Researcher: The target is a bacterial DUF2283 domain-containing protein: MKVHYDEEIDALYLKLGDLEPDGVIEIEEGVNIDTTNDGKLTGIEILNASKKIDINTILSYTIELDQGILKNKIA

The starting antibody Fv, numbered sequentially along each chain, is: VH: QVQLVQSGAEVKKPGASVKVSCKASGYTFTDFYMNWMRQAPGQGLEWMGWIIASDGETKYADKFQGRVTFTLDTSISTAYMELSRLRSDDTAVYYCARNGEHSFVLAYWGQGTLVTVSS VL: DVVMTQSPLSLPVTLGQPASISCRSSQSRLPEFWTIIVHWYLQKPGQSPQLLIYKNYALWSGVPDRFSGSGSGTDFTLKISRVEAEDVGVYYCMQDFQRSYTFGQGTKLEIK

Computed backbone of the complex, before any changes:
């Protein structure tokens, strides 16, 4: 997942994989989901992002691993 | 600074072809699509199609299918639009435009190239 | 094919007064869950089009907040709260669907 914040237009984008979108679902004013024809998510866009979320939370992240996921990958 | 600089005005006769260039700077050329539009004198904007700069895949608007060809020279960050079998109603200003970072909005436009088709 | 219908096509406005431009999409084959996305452009006399509003309502970089966009379904509106002399030009809506674009006919805004 790639995260990009465009400070000039106050837009946050979360790129979910490498597929190109075919359409957009607006779930709320300024919150858009990019999808393929068959409904797979390709991205999430938040417009006027500084008014909707704390932008500073994007500057850091914590990886939390489910032990079941690790066990399945080793198996 | 994203800049799209187009080739100069052209005068052509009916039946000829024209090739308009669009030189890009200020960004990684192969990361985006290049779109082409035209605008006949006193008329509205009309989308002609796009080319993906990374692999050369194209989409042409139905009206131009079979007469327009988009090409690239990635070594000089330049896109080309060639329109063949020109008619007098192809007289227009032709524009290139690049999409936005994470959207297909036509965010950055070239200055336009006037193509005049007259006998 | 999709048709974008703008109204009015000619809009004379007194300086300092509000202006409103409507745009309607003929889109009839959208999958039920997809949203019609519209952008707005201004073409000032002798210039290339410039993006004003993208994705129905968001202001592009450097666009003053007297511009606003709204709409849902197939009906979209651009508003200018107080028209200034620099706002003269032709306004276009454009539908963006599956990487294809359809422009409206344009609305010529001029100061009367």
């Amino acid at each position: 997942m790639k995260v990009h914040y465009d400070e000039e237009i106050d837009a946050l984008y979360l790129k979910l994989g490498d597929l190109e979108p075919d359409g957009v679902i607006e779930i709320e004013e300024g919150v858009n989901i990019d999808t393929t024809n068959d409904g797979k998510l390709t991205g999430i866009e938040i417009l006027n992002a500084s008014k909707k979320i704390d932008i500073n939370t994007i500057l850091s992240y914590t990886i939390e691993l489910d032990q079941g996921i690790l066990k399945n990958k080793i198996a | 600074q994203v800049q799209l600089v187009q080739s100069g005005a052209e005068v052509k006769k009916p039946g000829a072809s024209v090739k308009v260039s669009c030189k890009a700077s200020g960004y990684t050329f192969t990361d985006f699509y290049m779109n082409w539009m035209r605008q006949a004198p006193g008329q509205g904007l009309e989308w002609m199609g796009w080319i993906i700069a990374s692999d050369g895949e194209t989409k042409y608007a139905d009206k131009f299918q079979g007469r327009v060809t988009f090409t690239l020279d990635t070594s000089i960050s330049t896109a080309y639009m060639e329109l063949s079998r020109l008619r007098s109603d192809d007289t227009a200003v032709y524009y290139c435009a690049r999409n936005g970072e994470h959207s297909f909005v036509l965010a950055y436009w070239g200055q336009g190239t006037l193509v005049t088709v007259s006998s | 094919d999709v048709v974008m219908t703008q109204s009015p096509l000619s809009l004379p406005v007194t300086l300092g007064q509000p202006a409103s431009i409507s745009c309607r999409s003929s889109q009839s084959r959208l999958p039920e869950f997809w949203t019609i996305i519209v952008h707005w452009y201004l073409q000032k006399p002798g210039q290339s089009p410039q993006l004003l509003i993208y994705k129905n309502y968001a202001l592009w970089s450097g666009v003053p907040d007297r511009f606003s966009g709204s709409g849902s379904g197939t009906d979209f509106t651009l508003k200018i709260s107080r028209v200034e002399a620099e706002d003269v030009g032709v306004y276009y809506c454009m539908q963006d669907f599956q990487r294809s674009y359809t422009f409206g006919q344009g609305t010529k805004l001029e100061i009367k």

How does it sit?

Modeller: Structures and binding effects here are all predictions, so experiments might disagree. VL Trp34 and Thr35 lie along the target strand spanning Asp22 to Glu26. VL Lys55 pairs with target Glu45, and its neighbours reach target Glu8, Ile9, Glu29 and Leu47. VH His102 meets target His4 and Tyr13, while VH Phe104 rests against target Pro21.

Researcher: What does swapping VL tyrosine 57 to leucine do?

Modeller: It is predicted to stabilize the complex greatly, and becomes the working design. Tyrosine touches target Glu29 and Gly30, hydrogen-bonding to the latter's backbone. Leucine gives up Gly30 but reaches target Leu47, suggesting that nonpolar contact outweighs the lost bond.

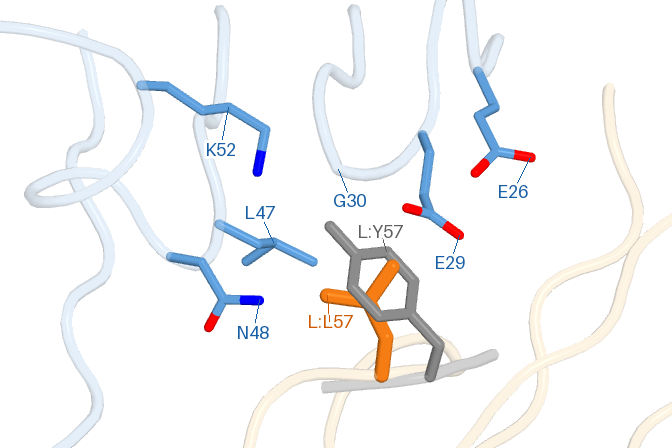
VL tyrosine 57 to leucine, with the old side chain gray, the new one orange, and target residues, including Glu29 and Leu47, blue. Only one of the repeated predictions is pictured each time, with dashes for its possible hydrogen bonds; the text follows the consensus of the predictions, so the two can differ.

Researcher: And VL tryptophan 60 to isoleucine?

Modeller: That is predicted to be harmless but no help, so tryptophan stays. Both touch target Ile9, which apparently needs no large ring.

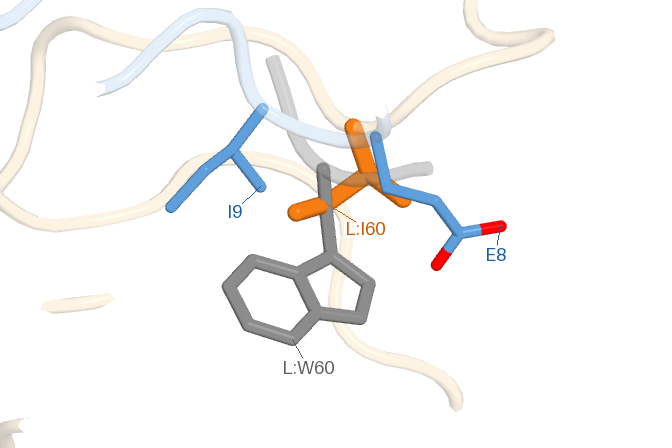
VL tryptophan 60 to isoleucine beside target Glu8 and Ile9.

Researcher: VH phenylalanine 104 to valine?

Modeller: The modelled interaction gets much weaker. Phenylalanine covers target Pro21, and valine may be too short to do so, but the variant has no reliable placement to inspect.

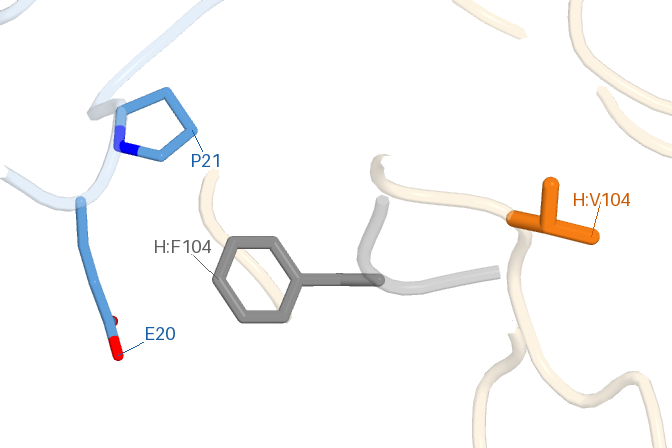
VH phenylalanine 104 to valine, overlaid on the earlier pose near target Glu20 and Pro21.

Researcher: What about VL serine 61 to arginine?

Modeller: Predicted binding hardly changes, and serine stays. Its hydrogen bond to target Glu8 gives way to salt bridges with target Asp6 and Glu8. The cost of taking those charges out of water may cancel the gain.

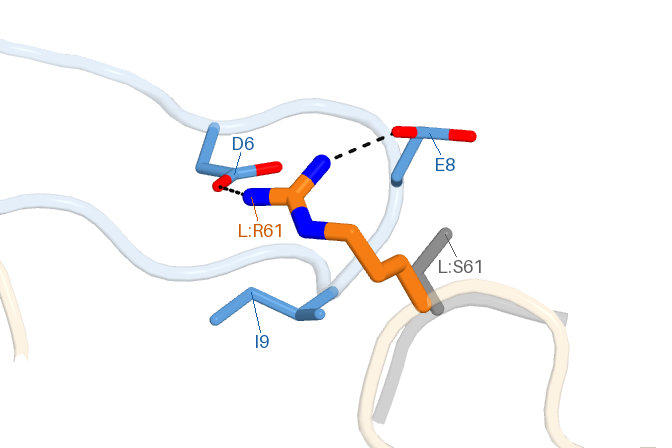
VL serine 61 to arginine near target Asp6 and Glu8.

Researcher: VL tryptophan 34 to tyrosine?

Modeller: It is computed to be neutral and is not kept. Tyrosine still covers target Asp22 through Val24, loses Ile25, and hydrogen-bonds to target Asn37 instead of Thr35. Another aromatic ring with a polar group seems to serve.

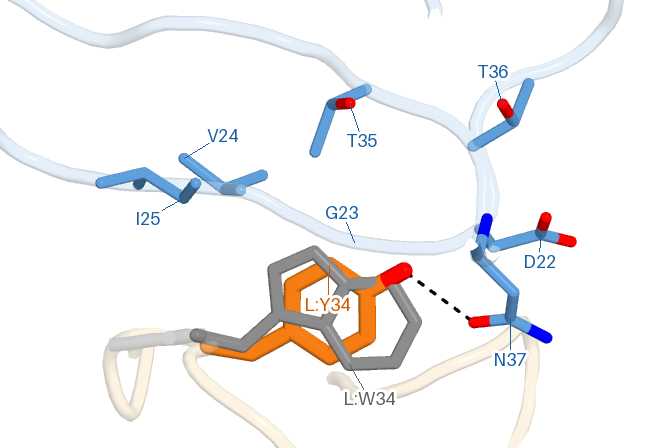
VL tryptophan 34 to tyrosine with target Gly23, Thr35 and Asn37.

Researcher: How does VL lysine 55 to asparagine fare?

Modeller: It is predicted to destabilize the complex severely. Lysine forms a salt bridge with target Glu45, which a shorter, neutral amide cannot reproduce. That is the likely cause, though the variant's position on the target is uncertain.

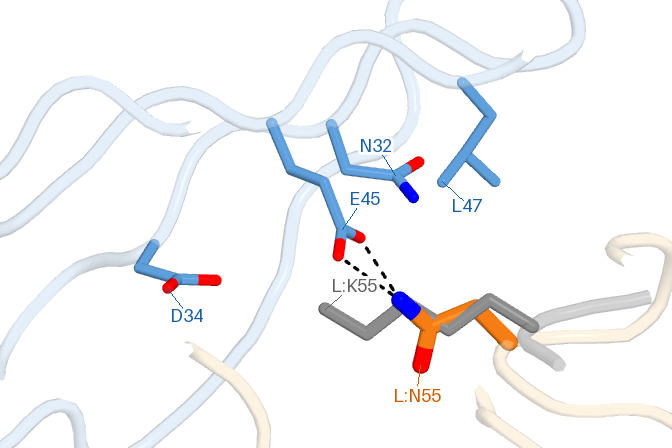
VL lysine 55 to asparagine near target Glu45 and Leu47.

Researcher: VL tryptophan 34 to leucine?

Modeller: This swap is computed to be very unfavorable, with no dependable bound arrangement. Leucine lacks the flat face that covers target Gly23 and its neighbours, and cannot supply the side-chain hydrogen bond to target Thr35. Either loss could matter.

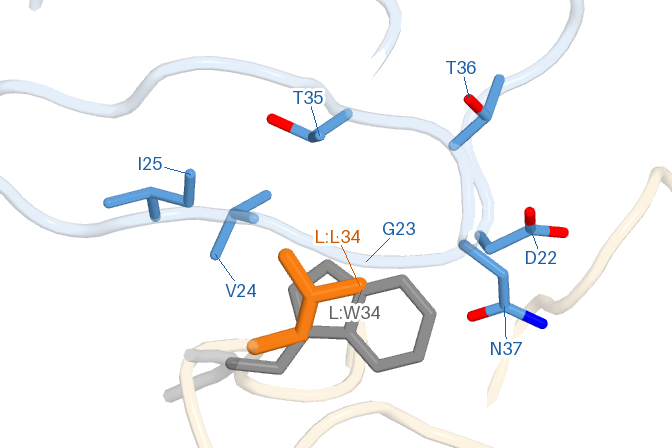
VL tryptophan 34 to leucine with target Gly23, Val24 and Thr35.

Researcher: What about VL leucine 57 to valine together with VL alanine 58 to arginine?

Modeller: The pair is predicted to be very harmful. Both original residues touch target Leu47, and the new contacts are unresolved. Lost reach or added bulk could disrupt that patch, but the swaps cannot be judged separately.

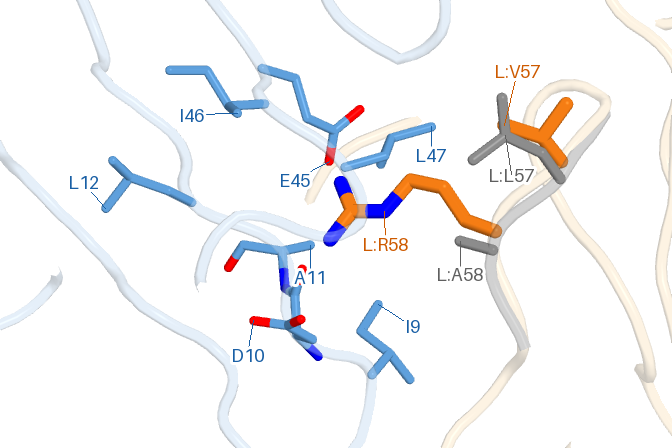
VL leucine 57 to valine and alanine 58 to arginine, overlaid on the earlier pose near target Ile9 and Leu47.

Researcher: VL serine 61 to proline?

Modeller: The modelled interaction gets far weaker. Proline touches target Glu8 and Ile9 but loses serine's hydrogen bond to Glu8. Since arginine is tolerated, proline's rigidity or missing backbone NH may be responsible.

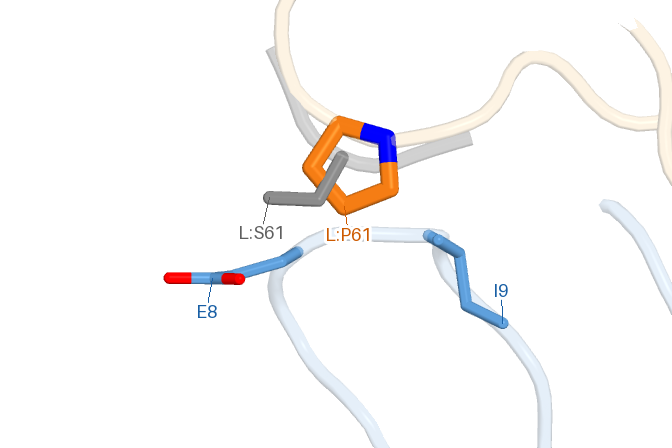
VL serine 61 to proline beside target Glu8 and Ile9.

Researcher: And VH alanine 107 to arginine?

Modeller: It is predicted to be helpful and joins the working design. Alanine makes no consistent contact, whereas arginine forms a salt bridge with target Asp6. Other contacts shift too, but the benefit plausibly comes from giving VH a hold on this acidic patch.

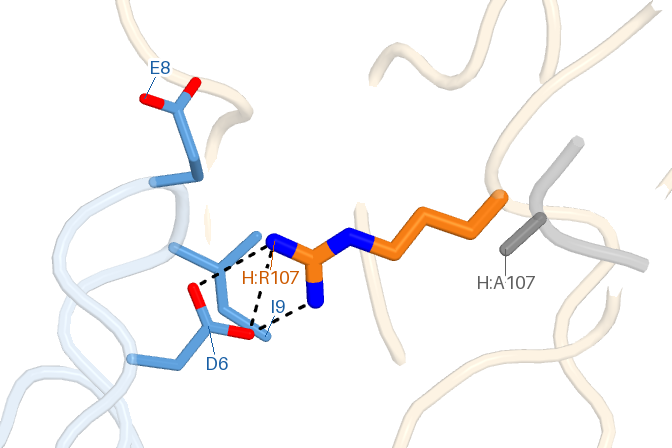
VH alanine 107 to arginine near target Asp6 and Glu8.

Researcher: VL alanine 58 to aspartate?

Modeller: That is computed to be unfavorable. Alanine only grazes target Ile9, Leu47 and Asn48, while aspartate presses against all three and hydrogen-bonds to the Asn48 backbone. Crowding, or a charge beside nonpolar side chains, may cost more than the bond returns.

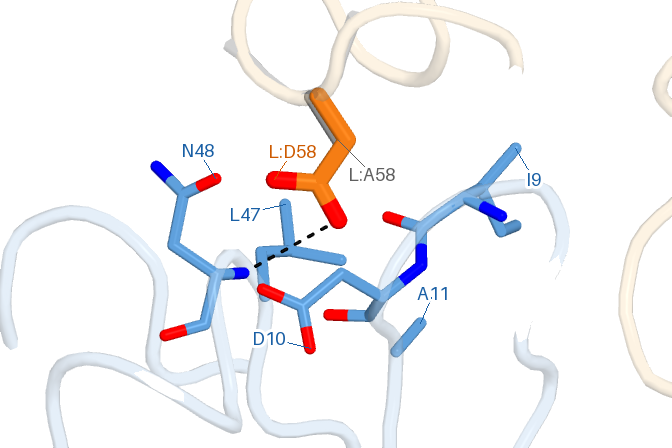
VL alanine 58 to aspartate among target Ile9, Leu47 and Asn48.

Researcher: What does VL arginine 99 to lysine do?

Modeller: The modelled interaction holds steady, so arginine remains. Either forms a salt bridge with target Glu20, suggesting that both positive groups suit the site.

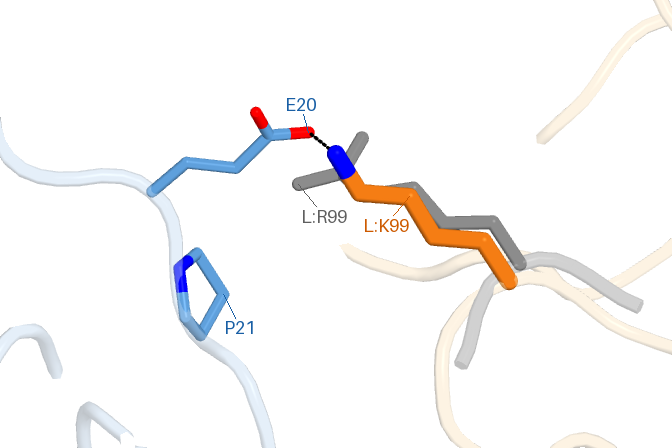
VL arginine 99 to lysine beside target Glu20 and Pro21.

Researcher: VL glutamate 32 to glycine, combined with VL tryptophan 60 to isoleucine?

Modeller: Together they are predicted to stabilize the complex, and both enter the working design. Isoleucine keeps the contact with target Ile9 and drops Glu8, while neither residue at VL 32 steadily touches the target. The contacts do not explain the gain. Isoleucine alone is neutral in an earlier background, but neither swap is isolated in this one.

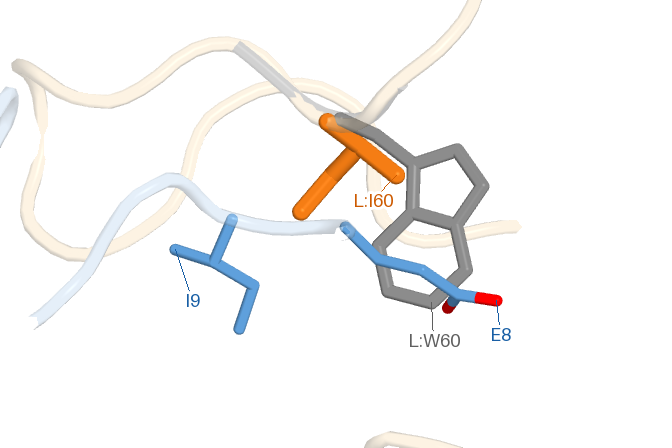
VL tryptophan 60 to isoleucine near target Glu8 and Ile9.

Researcher: How about VH histidine 102 to tyrosine?

Modeller: It is predicted to be harmless, without benefit, so histidine stays. Both rings lie against target His4 and Tyr13. Tyrosine loses the hydrogen bond to His4 but reaches target Lys15, perhaps an even trade.

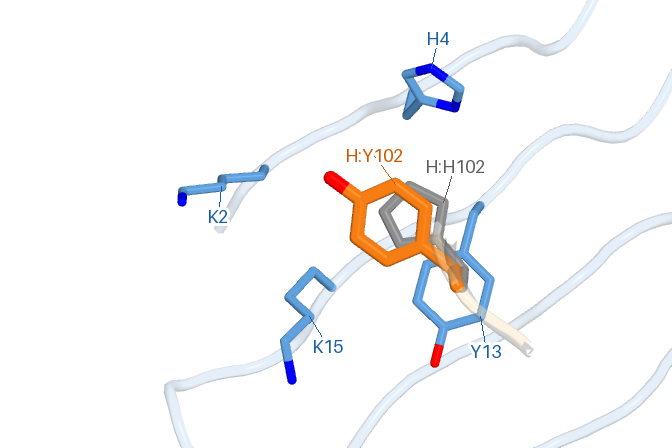
VH histidine 102 to tyrosine with target His4, Tyr13 and Lys15.

Researcher: VL tryptophan 34 to leucine plus VL leucine 57 to tyrosine?

Modeller: The modelled interaction gets much weaker. Of tryptophan's broad footprint, VL Leu34 retains only target Gly23. VL Tyr57 hydrogen-bonds to the backbone of target Glu29 and Gly30 but leaves Leu47. Each is also the poorer residue in a single-swap comparison, so both probably contribute.

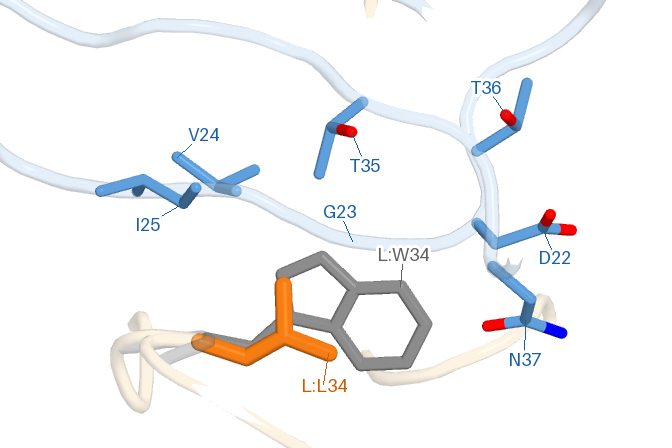
VL tryptophan 34 to leucine near target Gly23, Ile25 and Asn37.

Researcher: And VL threonine 35 to alanine?

Modeller: It is computed to be neutral, leaving threonine in place. The hydrogen bond to the target's Glu26 backbone disappears, but the backbone-to-backbone bond with target Val24 survives, which may explain the tolerance.

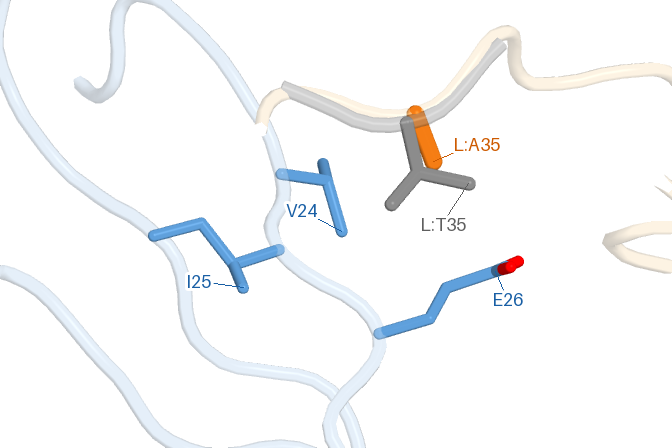
VL threonine 35 to alanine alongside target Val24 and Glu26.

Researcher: VL alanine 58 to threonine?

Modeller: It is predicted to destabilize the complex greatly. Where alanine brushes target Ile9, Leu47 and Asn48, threonine settles against Ile9 alone. As with aspartate, there may be too little room, though the contacts do not establish that.

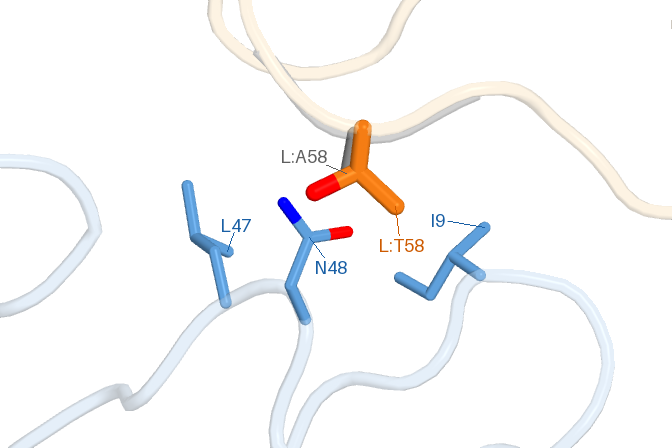
VL alanine 58 to threonine among target Ile9, Leu47 and Asn48.

Researcher: Which design comes out best overall?

Modeller: The working design is now: VH: QVQLVQSGAEVKKPGASVKVSCKASGYTFTDFYMNWMRQAPGQGLEWMGWIIASDGETKYADKFQGRVTFTLDTSISTAYMELSRLRSDDTAVYYCARNGEHSFVLRYWGQGTLVTVSS VL: DVVMTQSPLSLPVTLGQPASISCRSSQSRLPGFWTIIVHWYLQKPGQSPQLLIYKNLALISGVPDRFSGSGSGTDFTLKISRVEAEDVGVYYCMQDFQRSYTFGQGTKLEIK

It carries VH alanine 107 to arginine and, in VL, glutamate 32 to glycine, tyrosine 57 to leucine and tryptophan 60 to isoleucine. Its modelled interaction is much stronger than the starting design's, and its interface is confidently predicted. Here VH Arg107 pairs with target Glu8 rather than Asp6.

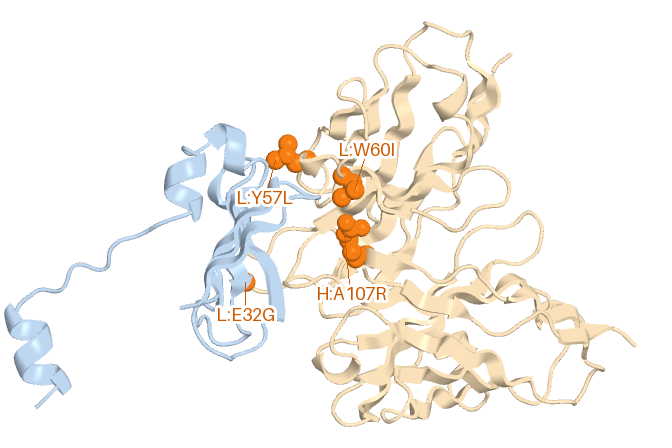
The final complex, with the target pale blue, the binder pale orange and the changed side chains as orange spheres.

Researcher: So what does this target want from a binder?

Modeller: The predictions favor tryptophan or tyrosine at VL 34 over the target's Gly23 strand, phenylalanine at VH 104 near target Pro21, and leucine at VL 57 against target Leu47. They also favor positive side chains at VL 55, facing target Glu45, and at VH 107, facing target Asp6 and Glu8. VL 35, 60 and 99 and VH 102 tolerate swaps that preserve their main contacts.

They argue against replacing the rings at VL 34 or VH 104 with smaller aliphatic groups, removing the charge at VL 55, enlarging VL Ala58, or putting proline at VL 61. An extra hydrogen bond or salt bridge does not by itself ensure stronger predicted binding.